Side-chain edits in a minibinder against a DUF1801 protein

The target was a DUF1801 domain-containing protein from Bacillales, and the sequence used may represent just one domain of it.

Target sequence: MFQAAARQPLFSFRMDLCISAQGVKMDPIREVIETLREIAKANMPGAHEFVYHDAINYKLHEASNRWICYITAHKNYVRLEFYFGANLSDPQKLLQGTGRRMRHVKIKTAEEARADEVAELIRQAWAEAQPIPADSPNENGLF

The binding site spanned several strands and their neighbouring loops. The starting design was a 64-residue helical minibinder.

Starting binder: QNPTAAETFSPAGSMTIVDAEVIIDFLENRVEAFKDSNPKKYKEAKEELKLIKKIYKKLKKKAK

Backbone model:
């Protein structure tokens, strides 16, 4: 049931995300993540960004169960994962993965993150997540 | 304190079979990421994976 009373807010994660007093190094992985967060905010207006299990997730809105994409850090690259990546038009073949729906892009630099094709993939995923009008019910729901 | 499925899955929102499948895929990714690096987070992610899988099974049963 609810465990809200036992829940802490995202306090420990926010504390971990705060830059320590130890000066910020130009970590290329952190730079990629921050660049992707900016691009996501610009291209998914109204999406709810939340941190969950050390991943930055995006869902349609705060009350939604429709997840769109997420960002994870790896030692030498960042993954931008699209839960419904198989539905995306990808003429530049940035997407990798063999699952039924999920695809990802590996991104090593902020310059790669800023490629127009990355923003376009995000825009497509956002558009596909939008609900179908209520007067047109879909028996199987979603994509 | 441990995050739960209730924290992540909005009670006001309707969950579809496909929504549950993608959440399962996400949690499997997190379990693997924590397996050798963070025993506490590994355990938490595994417990949440168990919970969403139960929800998924109920959703599939209702759809039939």
């Amino acid at each position: 049931m609810f465990q809200a009373a036992a829940r802490q807010p995202l306090f420990s994660f926010r504390m971990d995300l705060c830059i320590s007093a130890q000066g910020v190094k130009m970590d290329p992985i952190r730079e990629v993540i921050e660049t992707l967060r900016e691009i996501a905010k610009a291209n998914m207006p109204g999406a709810h960004e939340f941190v969950y299990h050390d991943a930055i997730n995006y869902k349609l809105h705060e009350a939604s169960n429709r997840w769109i994409c997420y960002i994870t850090a790896h030692k030498n690259y960042v993954r931008l994962e699209f839960y419904f990546g198989a539905n995306l038009s990808d003429p530049q073949k940035l997407l990798q993965g063999t699952g039924r729906r999920m695809r990802h892009v590996k991104i090593k630099t902020a310059e790669e993150a800023r490629a127009d094709e990355v923003a376009e993939l995000i825009r497509q995923a956002w558009a596909e997540a939008q609900p179908i009008p209520a007067d047109s019910p879909n028996e199987n729901g979603l994509f | 304190q441990n995050p739960t499925a209730a924290e992540t899955f909005s009670p006001a929102g309707s969950m579809t079979i496909v929504d549950a499948e993608v959440i399962i895929d996400f949690l499997e990714n997190r379990v693997e990421a924590f397996k050798d690096s963070n025993p506490k987070k590994y355990k938490e992610a595994k417990e949440e994976l168990k919970l969403i899988k139960k929800i998924y099974k109920k959703l599939k049963k209702k759809a039939k």

On the target, the strands supplied V51, Y52, A55 and Y70, among others. The loops added the aromatic residues H53, W67, Y83 and F84, along with A63 and the polar or charged D54, N65, R66 and R101. All structures and binding changes described here were predicted by a computational model, not observed in experiments. Each mutant was compared with the parent, meaning the best design up to that point, and every edit was made in the binder.

1. R30→I, in helix 2, was predicted to leave binding about the same. The arginine had rested against target H53 and hydrogen-bonded to its backbone. Isoleucine kept the contact without the bond, while binder N29 gained a hydrogen bond to target Y70, which may have compensated. The starting design remained the parent.

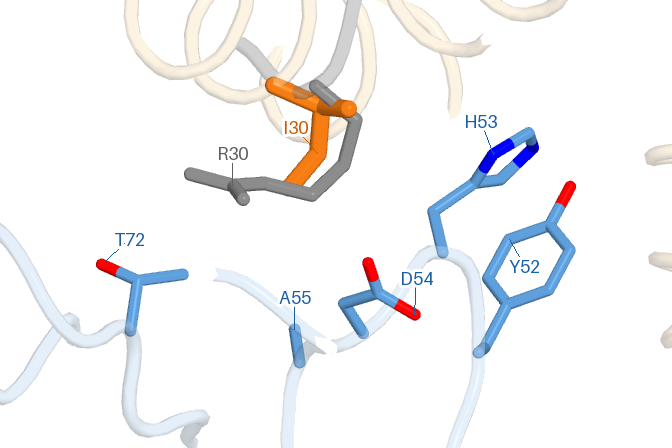
R30→I near target Y52, H53 and D54, with the old side chain in gray, the new one in orange and target residues in blue. In every panel, a dashed line is a polar contact in that particular model; the text follows the consensus of the predictions, so the two can differ.

2. K41→E, in helix 3, scored level with the parent and was not kept. Reversing the charge removed a salt bridge to target D54, but the glutamate formed a hydrogen bond to target H53. One polar interaction seemingly stood in for another.

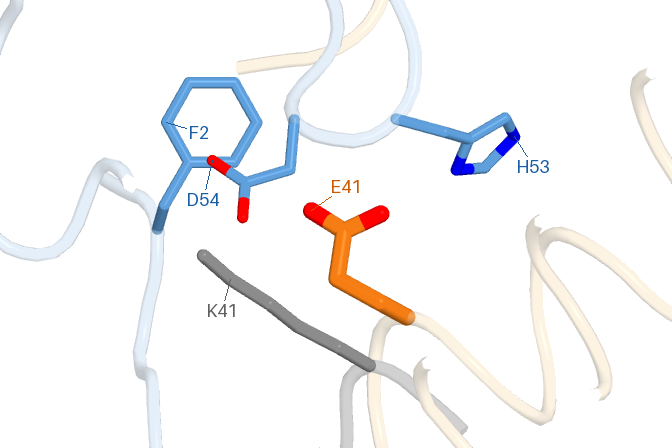
K41→E beside target H53 and D54.

3. F26→S, in helix 2, was predicted to destabilize the complex and was dropped. The phenyl ring had nestled among target Y52, H53, A55, N57, W67, Y70 and Y83, whereas serine reached only Y83. A small polar side chain probably left this largely aromatic pocket unfilled.

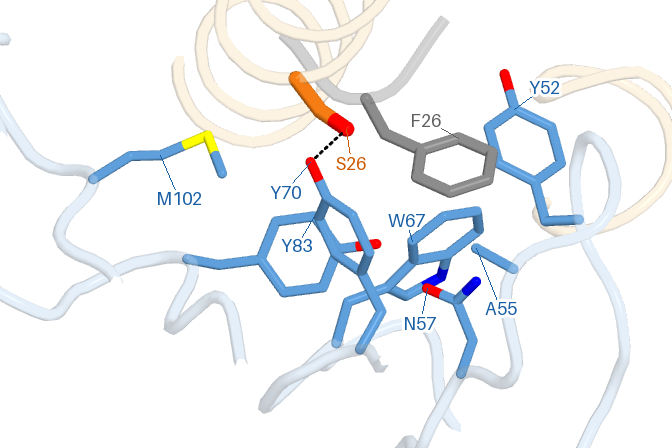
F26→S among target Y52, W67, Y70 and Y83.

4. M15→T, in the loop before helix 2, made no appreciable difference to predicted affinity. Methionine had leaned on target N65, and threonine hydrogen-bonded to it instead. Either way of meeting this asparagine appeared acceptable, and the parent stood.

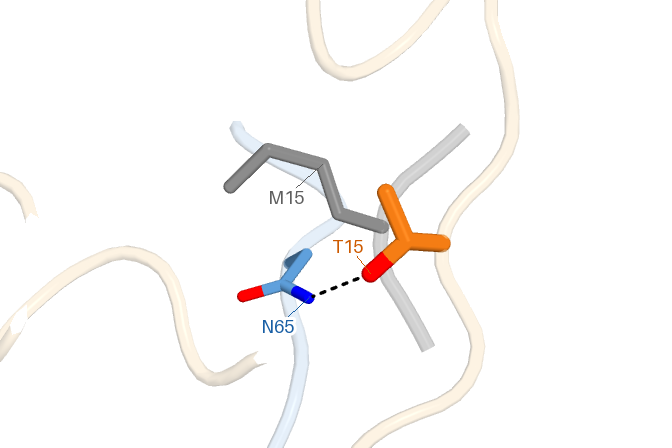
M15→T next to target N65.

5. F26→I was expected to reduce affinity sharply and was rejected. Of the ring's target partners, isoleucine retained only Y83. The binder also shifted, and its S10 lost hydrogen bonds to target A63 and N65. Hydrophobicity alone was apparently insufficient, perhaps because a branched aliphatic group cannot present the flat face of a ring.

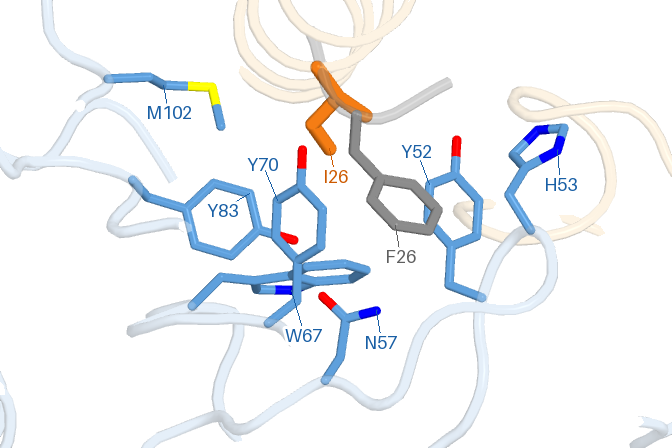
F26→I among target Y52, H53, W67, Y70 and Y83.

6. A33→S, in helix 2, scored about the same as the parent, which was retained. Neither side chain made a lasting contact with the target, so the added hydroxyl presumably had little to offer the interface.

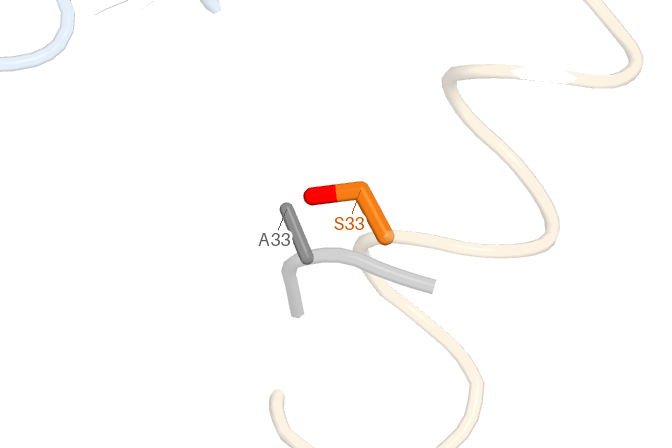
A33→S, with no target residue near enough to be drawn.

7. V18→W, in helix 2, was predicted neither to boost nor to diminish binding, and was set aside. Valine had touched target F84 and R101. Tryptophan, in a shifted pose, touched only F84, so the much larger side chain found no additional partner.

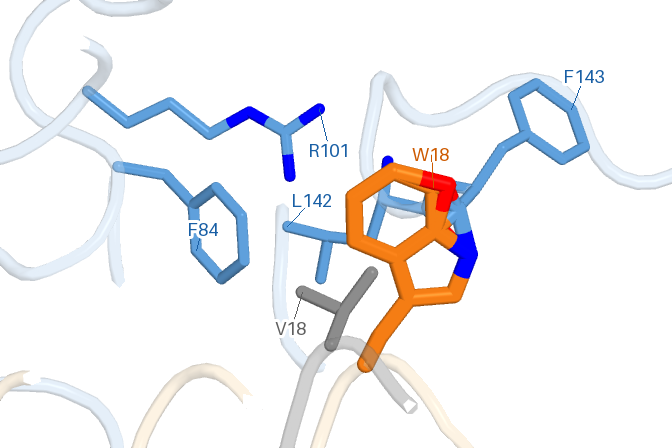
V18→W near target F84, R101, L142 and F143.

8. R30→M left the predicted stability of the complex essentially unchanged. Methionine gave up the hydrogen bond to the backbone of target H53 but lay against both H53 and Y70, and the pose moved. As with isoleucine, a nonpolar contact seemed adequate here. The parent stayed the same.

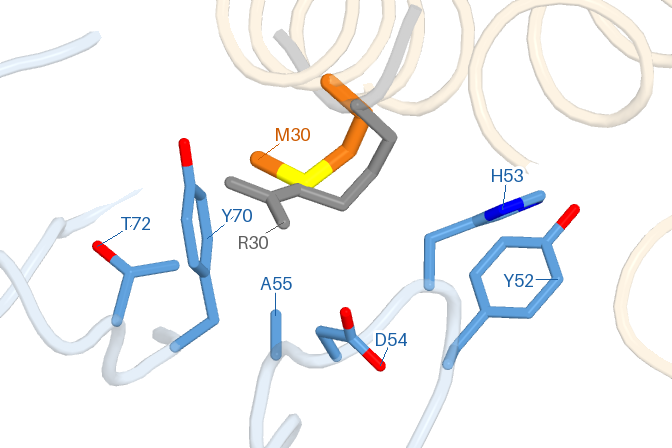
R30→M near target H53, A55 and Y70.

9. P3→A, in the N-terminal loop, was predicted to stabilize the complex. Proline had sat against target Y52, whereas alanine formed a backbone-to-backbone hydrogen bond with target V51. Binder N2 also gained hydrogen bonds to target D54, and binder T8 met target F50. Proline lacks an amide hydrogen and restricts the chain, so replacing it plausibly let the loop pair with the target strand. This mutant became the parent.

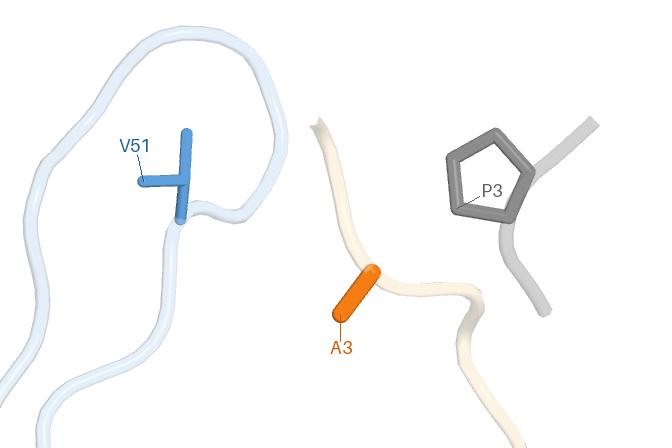
P3→A beside target V51, with the old binder superimposed on the new pose.

10. D19→E, in helix 2, scored on a par with the new parent and was not adopted. Aspartate had contacted target N65, and the longer glutamate reached target R66 as well. That extra reach brought no clear predicted benefit.

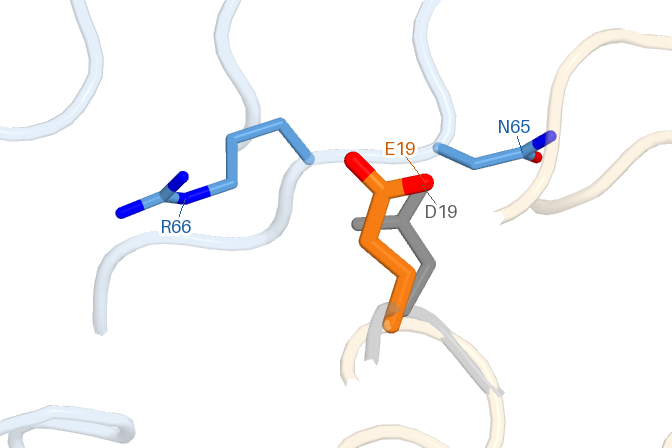
D19→E beside target N65 and R66.

11. A45→Q, in helix 3, was predicted to diminish binding and was discarded. Alanine had only grazed target H53, while glutamine pressed against it and formed a hydrogen bond. Meanwhile, binder K41 lost its close packing with target D54. The larger residue may have disturbed its surroundings, but the contacts did not clearly explain the result.

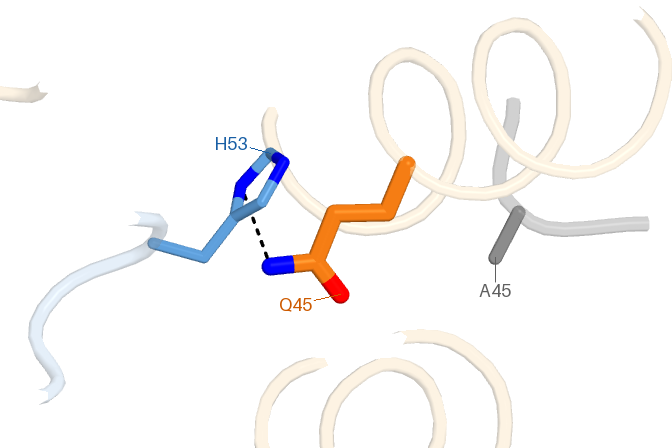
A45→Q next to target H53.

12. L27→A, in helix 2, was expected to leave affinity much as it was. Shortening the leucine removed its contacts with target Y52 and H53. Gains elsewhere, including binder F9 against target W67 and binder D19 against target R66, may have offset the loss. The parent kept its leucine.

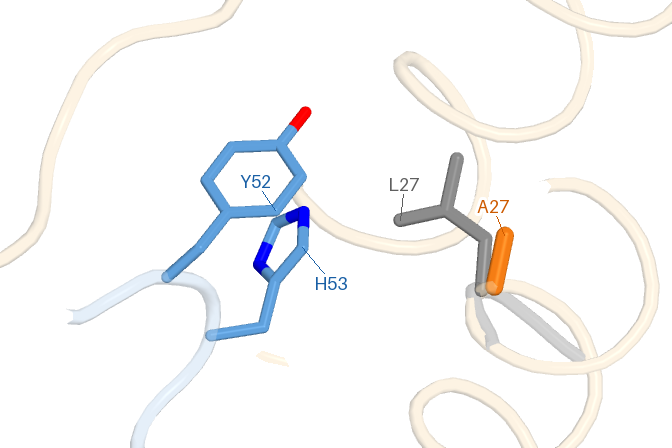
L27→A near target Y52 and H53.

13. E44→S, in helix 3, was neutral for predicted binding and was not carried forward. Both residues merely brushed target H53, which suggested that neither length nor charge mattered much at this peripheral position.

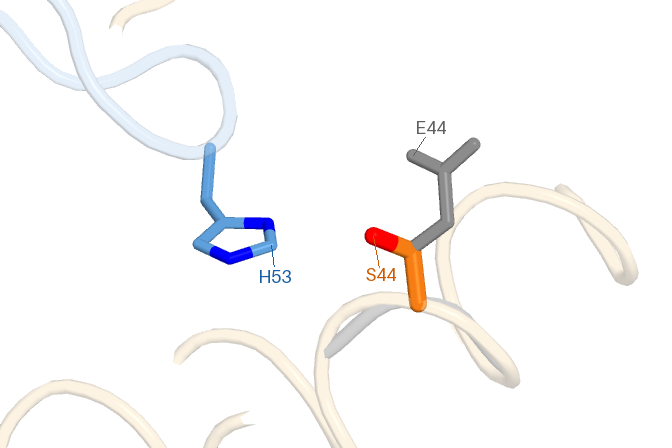
E44→S near target H53.

14. F26→V was predicted to destabilize the complex severely and was rejected. Valine touched target Y83 and M102 but lost Y52, H53, A55, W67 and Y70. The pose shifted, and binder N2 lost its hydrogen bonds to target H53 and D54. Removing the ring likely hurt all three mutants at this position. The β-branched isoleucine and valine also displaced the binder, which may be why they cost more than serine.

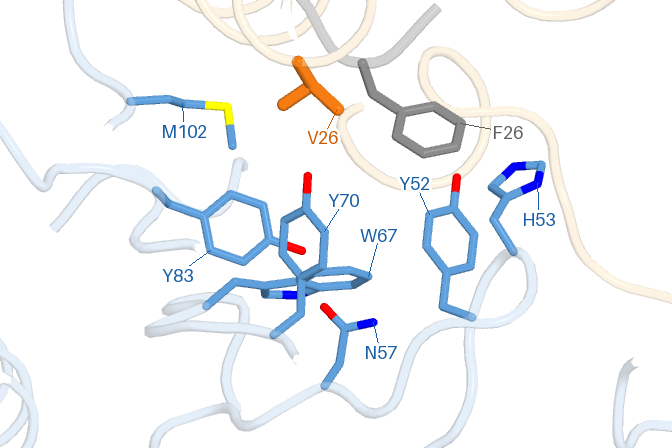
F26→V among target Y52, W67, Y70, Y83 and M102.

15. E48→D, in helix 3, was expected to enhance affinity. Aspartate preserved the hydrogen bonds to target Y52 and H53, although it no longer lay against Y52 as glutamate had, and binder D19 gained a contact with target R66. A shorter side chain has less freedom to lose on binding, so it may have made the same bonds more cheaply. This mutant, which also carried P3→A, became the parent.

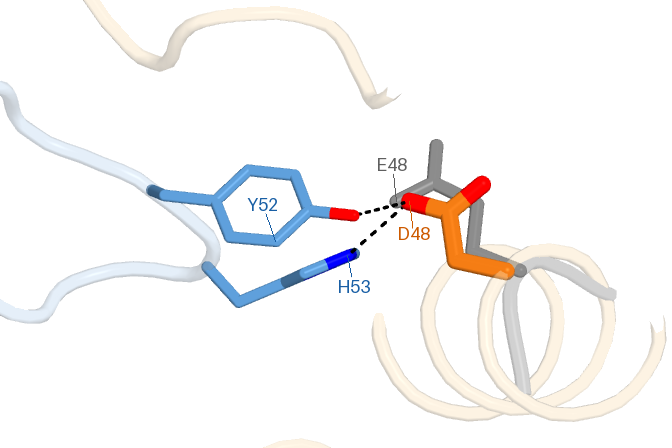
E48→D beside target Y52 and H53.

16. P11→N, in helix 1, was predicted to boost binding. Proline had made no persistent contact with the target. Asparagine hydrogen-bonded to the backbone of target A63 and used its own backbone to bond with target N65, taking over a role from binder S10. Binder F9 gained contact with target Y52, while binder T8 lost target F50 and K59. The benefit plausibly came from hydrogen-bond donors that proline lacks. The edit joined P3→A and E48→D in the parent.

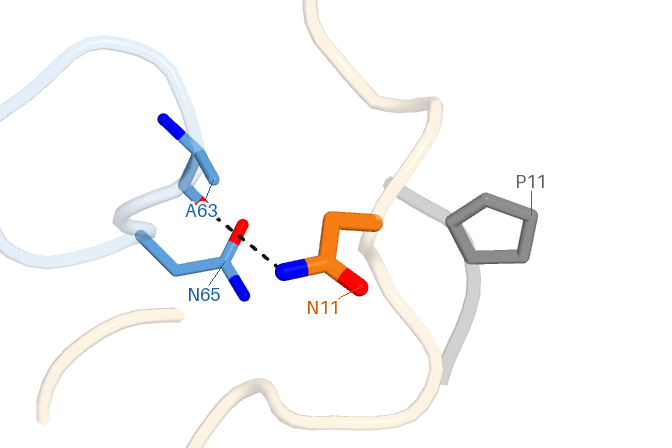
P11→N beside target A63 and N65, with the old binder overlaid on the new pose.

17. D19→E, made this time in the updated parent, again scored about level and was not kept. The aspartate now had a salt bridge to target R66. Glutamate stayed in contact with target N65 and R66 without that bridge, suggesting that it contributed little.

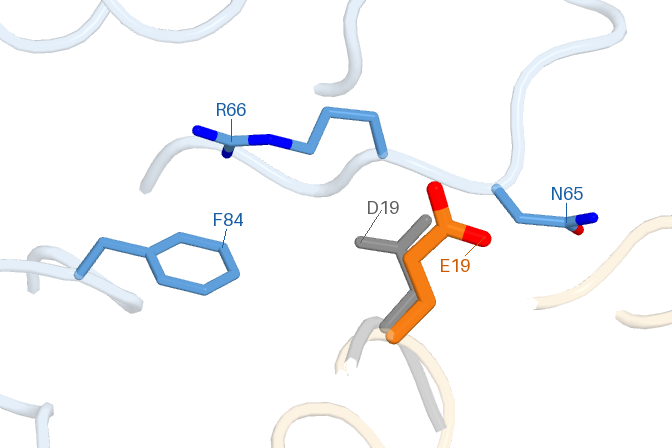
D19→E near target N65, R66 and F84.

18. R30→H had little effect on expected affinity, and the parent stood. Histidine lay against target H53 without bonding to its backbone. Binder F34 lost contact with target H53 and D54 while binder F26 regained H53, changes that apparently came close to balancing.

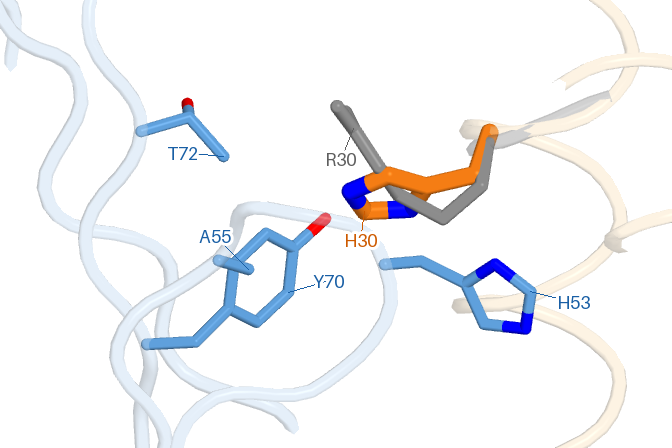
R30→H near target H53, A55 and Y70, with the old binder superimposed on the new pose.

19. R30→K scored neither clearly above nor below the parent and was not adopted. Lysine reproduced both the contact with target H53 and the hydrogen bond to its backbone. Since the mutants lacking that bond had fared similarly, it appeared dispensable.

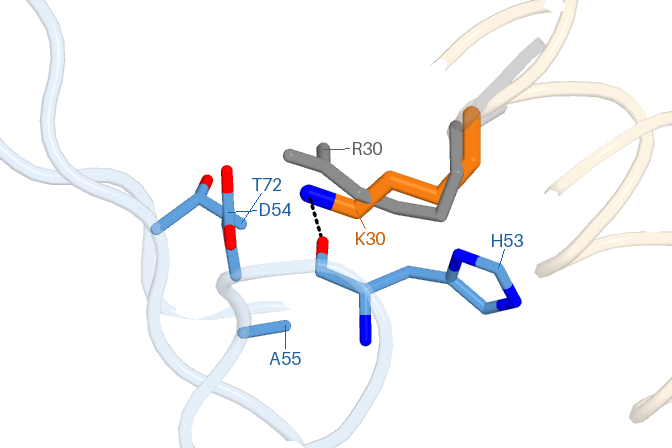
R30→K near target H53, D54 and A55.

The best design overall was mutant 16, which combined P3→A, E48→D and P11→N. It scored far above the starting design, and its interface was predicted with confidence.

Final binder: QNATAAETFSNAGSMTIVDAEVIIDFLENRVEAFKDSNPKKYKEAKEDLKLIKKIYKKLKKKAK

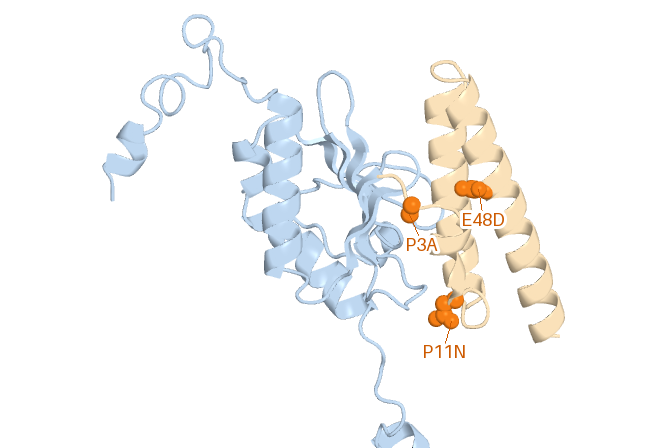
The whole final complex, with the target in pale blue, the binder in pale orange and the side chains that differ from the start as orange spheres.

Above all, the predictions favored phenylalanine at binder position 26, filling the pocket lined by target Y52, A55, W67, Y70 and Y83. Around this anchor they favored well-placed hydrogen bonds: alanine at position 3 with its backbone paired to target V51, asparagine at 11 facing target A63 and N65, and a short aspartate at 48 meeting target Y52 and H53. Binder V22 and I23 covered target aromatics and binder E21 paired with target R101, but these positions were never varied.

Binder position 30 accepted every side chain tried, each of which still touched target H53, and positions 15, 18, 19, 27, 33, 41 and 44 tolerated their edits without clear gain. The predictions argued against small or β-branched residues at 26, proline at 3 or 11, and glutamine in place of the small alanine at 45.